# Fitting a minibinder to chorismate mutase

The starting design is an 84-residue minibinder that lays its second and third helices against a mostly helical surface of chorismate mutase from Actinomycetota.

Target sequence: MAIRAIRGATCLTANIAEEMNDAVAELIDQMMIRNRVSSAQVISILLTGTPDLTCAFPAAGIRIHGLTDVPLMCAQEMNVVGALERVVRIMAQVETDQERSEVHHVYLRGAEVLRADLFDDSGQSGQSGQSGQSGKDAQGA

Starting design: NRVPNYNYREIMRIFRELQVRLRELFRERDARGAMREFVRIRDINYNAIYRREEFTEEEMEEIERAAREIRRYFVREAWRLLQE

Binder helix 2 spans target Asp29 to Arg36 and Ile64 to Gly66, while helix 3 covers target Ala17 to Asp29 and Ala56 to Ile64. All structures and shifts in binding here come from computation, not experiment. Each design makes replacements in the incumbent, the best binder so far, and is compared with it.

## Around target Asp29, Ile64 and His65

Problem: What does Ala67Tyr do on binder helix 3?

Solution: It is predicted to improve binding greatly, and this design becomes the incumbent. Alanine has no stable contact, whereas tyrosine reaches target Asp29, rests against it and forms a hydrogen bond. A hydroxyl suits a carboxylate, and this pairing apparently outweighs two losses: binder Tyr46's hydrogen bond to target His65, and binder Arg72's packing against target Asp22.

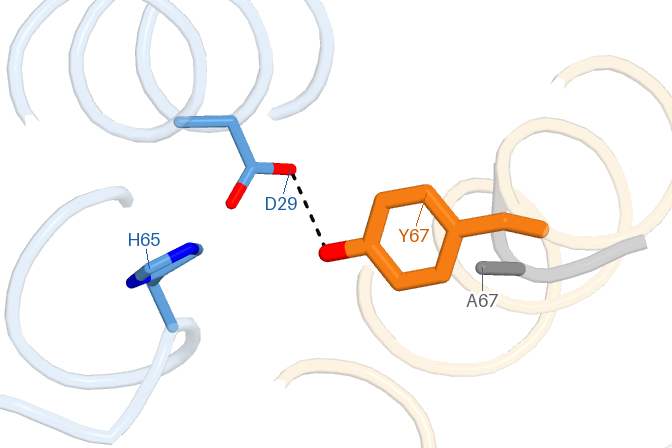
Ala67Tyr beside target Asp29 and His65, with the old side chain gray, the new one orange and target residues blue. The close-ups each come from a single predicted structure, whose polar contacts are dashed; the discussion ignores those that don't recur across predictions.

Problem: How does Phe38Ile, on helix 2, affect binding?

Solution: Predicted affinity falls sharply, so Phe38 stays. Its ring lies against target His65, a contact isoleucine fails to hold. Binder Arg42 also loses its hydrogen bond to that histidine's backbone. Although hydrophobic, the shorter, branched side chain probably has the wrong shape here.

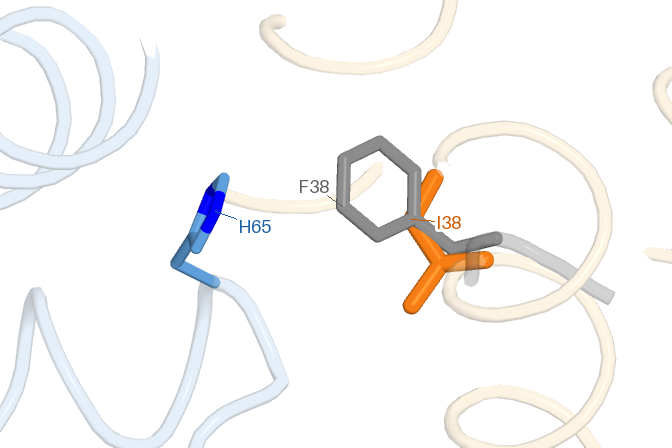
Phe38Ile beside target His65.

Problem: What follows from Val75Thr on helix 3?

Solution: Predicted binding is essentially unchanged, and the incumbent stands. Threonine has nearly valine's shape and likewise touches target Asn21 and Ile64, while binder Arg72 regains its packing against target Asp22. This partly polar site seems to accept either a methyl or a hydroxyl.

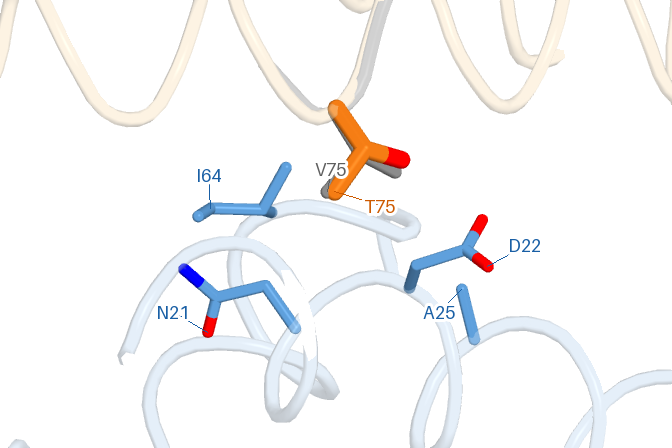
Val75Thr among target Asn21, Asp22, Ala25 and Ile64.

Problem: How does Met35Asp/Phe38Ser/Tyr50Val/Val75Tyr, spanning both helices, fare?

Solution: The combination is predicted to impair binding severely and is dropped. In the incumbent, Met35 touches target Ile64, Gly66 and Thr68; Phe38 meets target His65; Tyr50 covers target Ile33 and Arg36; and Val75 meets target Asn21 and Ile64. The new design cannot be placed reliably, so its contacts are unknown. Lost nonpolar surface and crowding at position 75 are plausible causes, but no single replacement can be blamed.

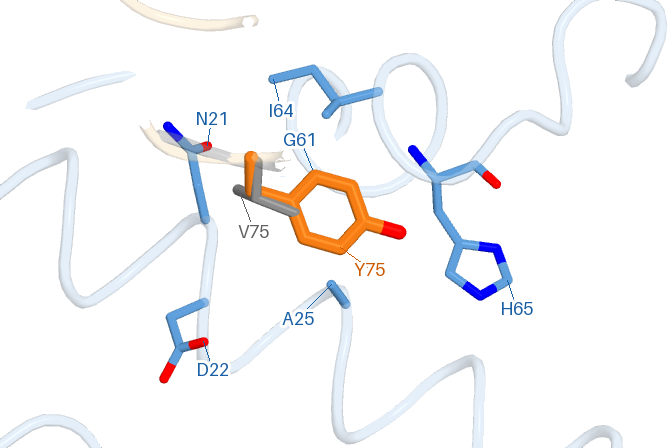
Val75Tyr laid onto the incumbent's pose, near target Asn21, Asp22, Ile64 and His65.

Problem: What does Phe38Ser do alone?

Solution: Predicted affinity falls, and Phe38 is retained. Small, polar serine gives up the ring's contact with target His65, and binder Met35 loses touch with target Thr68. The penalty is milder than isoleucine's, suggesting that hydrophobicity alone is not what this position needs.

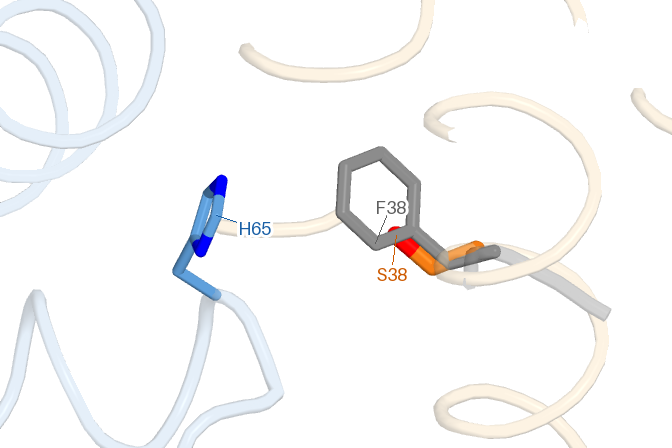
Phe38Ser beside target His65.

## The target's Arg36 loop and the wider interface

Problem: What is the effect of Tyr50Trp on helix 2?

Solution: A large rise in predicted affinity makes this the incumbent. Tyrosine leans on target Ile33 and Arg36. Tryptophan keeps both, extends to target Val37 and hydrogen-bonds to the backbone of Ile33, with a backbone hydrogen bond to Arg36 as well. The indole probably suits this spot because it combines a broad face with an NH donor.

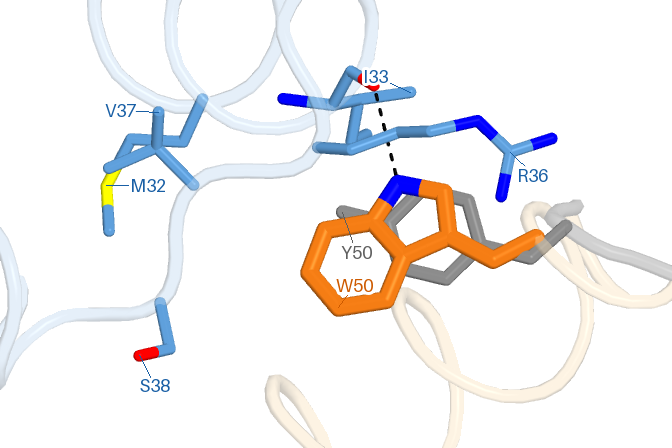
Tyr50Trp among target Ile33, Arg36 and Val37.

Problem: Does Arg2Asn, in the binder's N-terminal loop, alter binding?

Solution: The prediction hardly moves, so the incumbent stays. Neither side chain holds a lasting contact with the target, which is consistent with the lost charge mattering little.

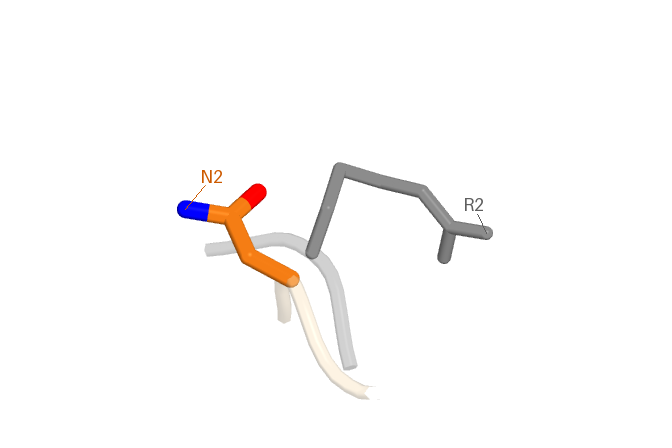
Arg2Asn, with no target residue near enough to draw.

Problem: What results from Phe38Leu/Arg71Lys/Phe74Trp/Trp79Phe, across both helices?

Solution: Predicted affinity falls steeply, and none is kept. Binder Leu38 still touches target His65, and Lys71 preserves the salt bridge to target Asp29 while adding hydrogen bonds. However, binder Trp74 loses target Ile64, and Phe79 no longer reaches target Ala17, Ala56 or Ala60. Binder Trp50 also loses its packing against target Ile33, and Arg72 its salt bridge to target Asp22. Chemically conservative replacements can together erode the fit, though their separate shares are unknown.

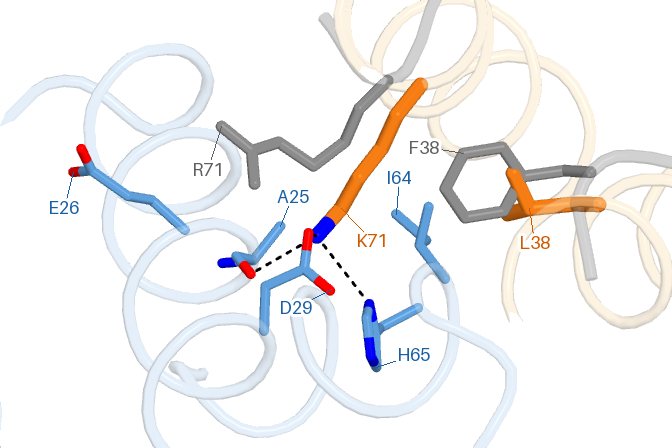
Arg71Lys and Phe38Leu near target Ala25, Asp29 and His65.

Problem: How does Trp50Lys compare with the incumbent?

Solution: It is predicted to impair binding heavily, so Trp50 remains. Lysine only grazes target Arg36, giving up tryptophan's packing and hydrogen bonds, and binder Met35 loses target Thr68. A thin, positive side chain is presumably a poor substitute for a ring beside an arginine.

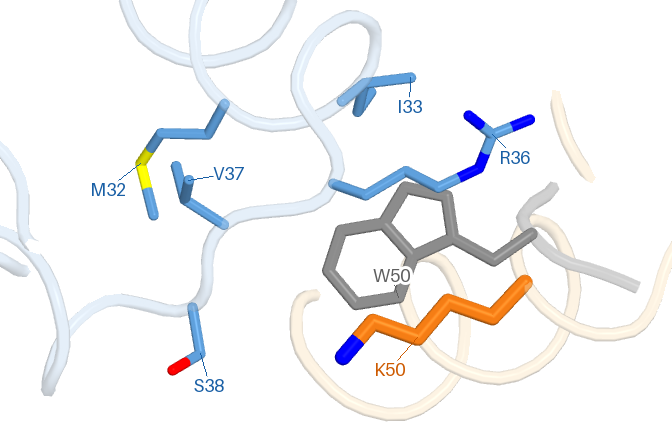
Trp50Lys among target Ile33, Arg36 and Val37.

## Helix 3 over target Ile64

Problem: What happens with Arg2Asn/Phe74Tyr/Val75Thr/Ala78Met, mostly on helix 3?

Solution: Predicted affinity rises, and all four replacements enter the incumbent. Binder Tyr74 keeps the ring against target Ile64 and adds a hydrogen bond to its backbone. Met78 touches that isoleucine as alanine does, Thr75 keeps only target Asn21, and binder Arg71 gains contact with target His65. Since Arg2Asn and Val75Thr are each neutral in earlier designs, Tyr74 and Met78 are the likelier contributors, but neither is tested alone.

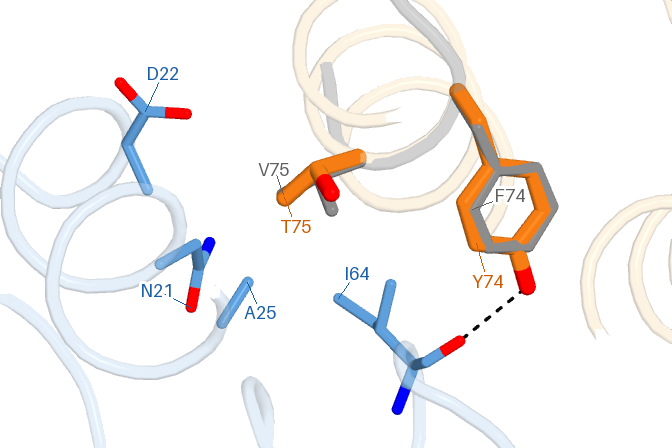
Val75Thr and Phe74Tyr near target Asn21, Asp22, Ala25 and Ile64.

Problem: What does Leu82Ala do near the end of helix 3?

Solution: Predicted binding stays level, and Leu82 is retained. Leucine merely brushes target Ile64 and alanine has no persistent contact, so there seems to be little to lose.

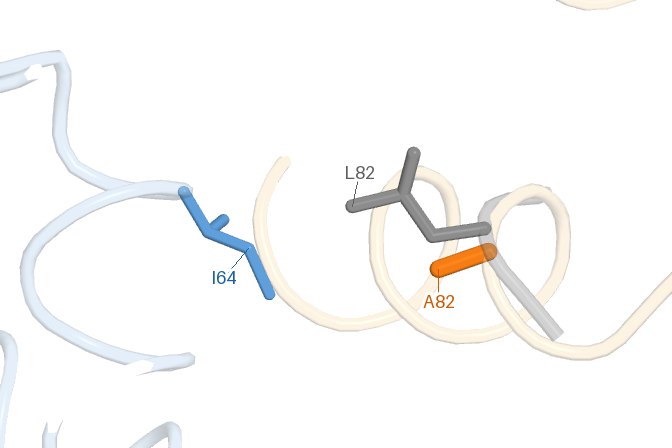
Leu82Ala near target Ile64.

## The target's acidic stretch and the periphery

Problem: How does Asn1Leu/Arg42Met/Tyr46Arg/Arg72Glu, involving the N-terminus and both helices, perform?

Solution: A large fall in predicted affinity rules it out. Binder Glu72 turns a salt bridge with target Asp22 into a meeting of like charges, and Met42 cannot make arginine's hydrogen bond to the target His65 backbone. Binder Arg46 forms a salt bridge with target Asp29, but Arg71 loses its own, pairing with target Asp22 and approaching positive target Arg109. Leu1 loses only a faint touch on target Ser38. Disturbed charge pairing is a plausible cause, though no replacement is isolated.

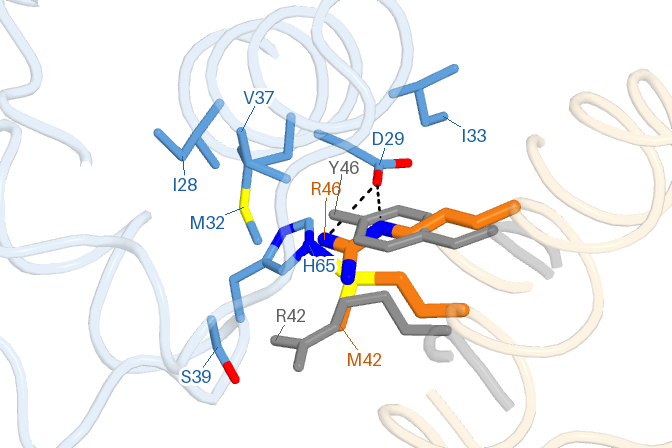
Tyr46Arg and Arg42Met near target Asp29, Met32, Ile33 and His65.

Problem: What comes of Arg72Tyr on helix 3?

Solution: No appreciable change in binding is predicted, and Arg72 stays. Tyrosine trades the salt bridge with target Asp22 for packing against it and a hydrogen bond to target Glu18. These apparently balance, so a positive charge seems optional here.

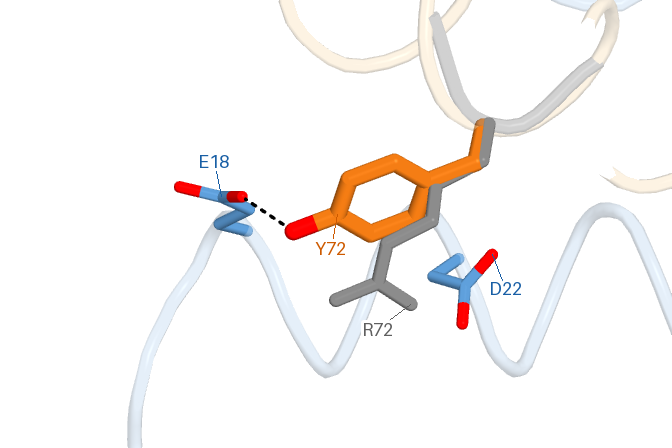
Arg72Tyr beside target Glu18 and Asp22.

Problem: Where does Arg42Gln/Arg71Tyr/Thr75Leu/Trp79Leu leave binding?

Solution: Predicted affinity falls far below the incumbent's, and the design is set aside. Binder Tyr71 lacks the salt bridge to target Asp29. Leu79 gives up target Ala17 and Ala56 while picking up Asn21 and Ala60. Binder Gln42 still hydrogen-bonds to target His65, though no longer to its backbone, and Leu75 gains target Ile64. Elsewhere, binder Met35 and Trp50 lose packing against target Ile64 and Ile33, respectively. Both designs replacing Arg71 and Trp79 fare poorly, which implicates that pair without proving either responsible.

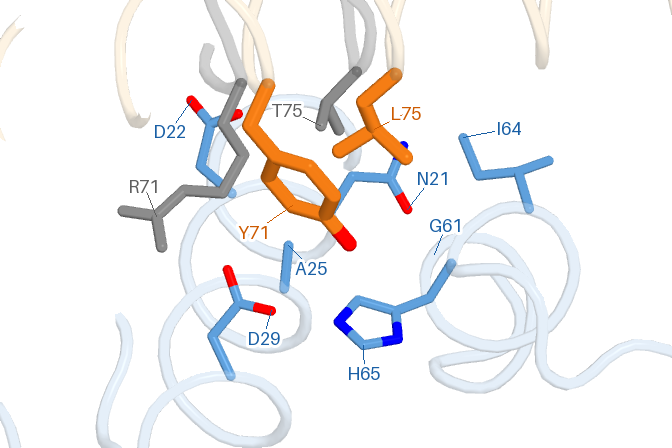
Arg71Tyr and Thr75Leu near target Asn21, Ala25, Asp29, Ile64 and His65.

Problem: Does Asn2Ser, in the N-terminal loop, shift the prediction?

Solution: Predicted affinity holds steady, so Asn2 remains. Like arginine and asparagine, serine makes no sustained contact from this position.

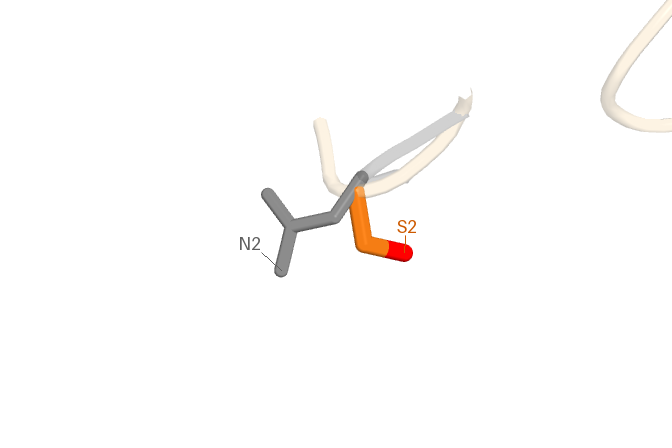
Asn2Ser, with no target residue within drawing range.

Problem: What does Tyr67Arg do on helix 3?

Solution: It is predicted to impair binding, and Tyr67 stays. Arginine forms a salt bridge with target Asp29 in place of tyrosine's hydrogen bond and packing. Binder Arg71 loses contact with target His65, while binder Tyr46 regains a hydrogen bond to it. Because Arg71 already pairs with Asp29, a second positive charge may offer less than the ring does.

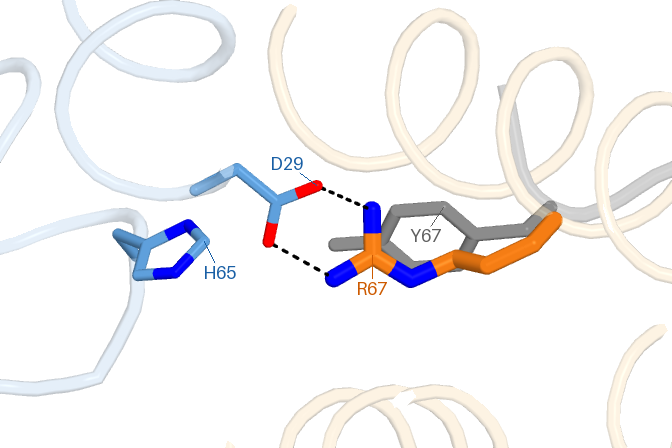
Tyr67Arg beside target Asp29 and His65.

## The whole interface

The best design carries Arg2Asn/Tyr50Trp/Ala67Tyr/Phe74Tyr/Val75Thr/Ala78Met. Its predicted binding is far better than the starting design's, and its interface is modelled with confidence.

Final design: NNVPNYNYREIMRIFRELQVRLRELFRERDARGAMREFVRIRDINYNAIWRREEFTEEEMEEIERAYREIRRYYTREMWRLLQE

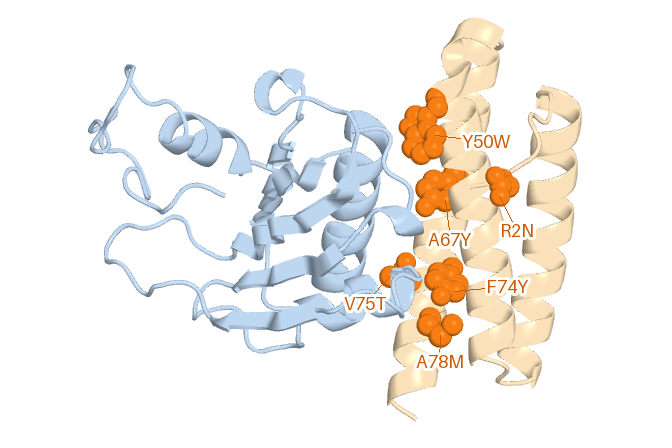
The final complex, with the target pale blue, the binder pale orange and side chains that differ from the start as orange spheres.

The predictions most clearly favor three aromatic binder residues: tryptophan at 50 against target Ile33, Arg36 and Val37, tyrosine at 67 hydrogen-bonding to target Asp29, and phenylalanine at 38 against target His65. With less certainty, because the evidence comes from combined replacements, they favor surrounding target Ile64 with binder Met35, Tyr74, Met78 and Trp79, meeting target Asp29 with binder Tyr46 and Arg71, and keeping binder Arg42 on the target His65 backbone.

Binder positions 2 and 82 appear tolerant, 75 accepts valine or threonine, and 72 accepts arginine or tyrosine. The predictions argue against removing the rings at 38, 50 or 67, even in exchange for a salt bridge, and more tentatively against shrinking Trp79 or placing a negative charge beside target Asp22.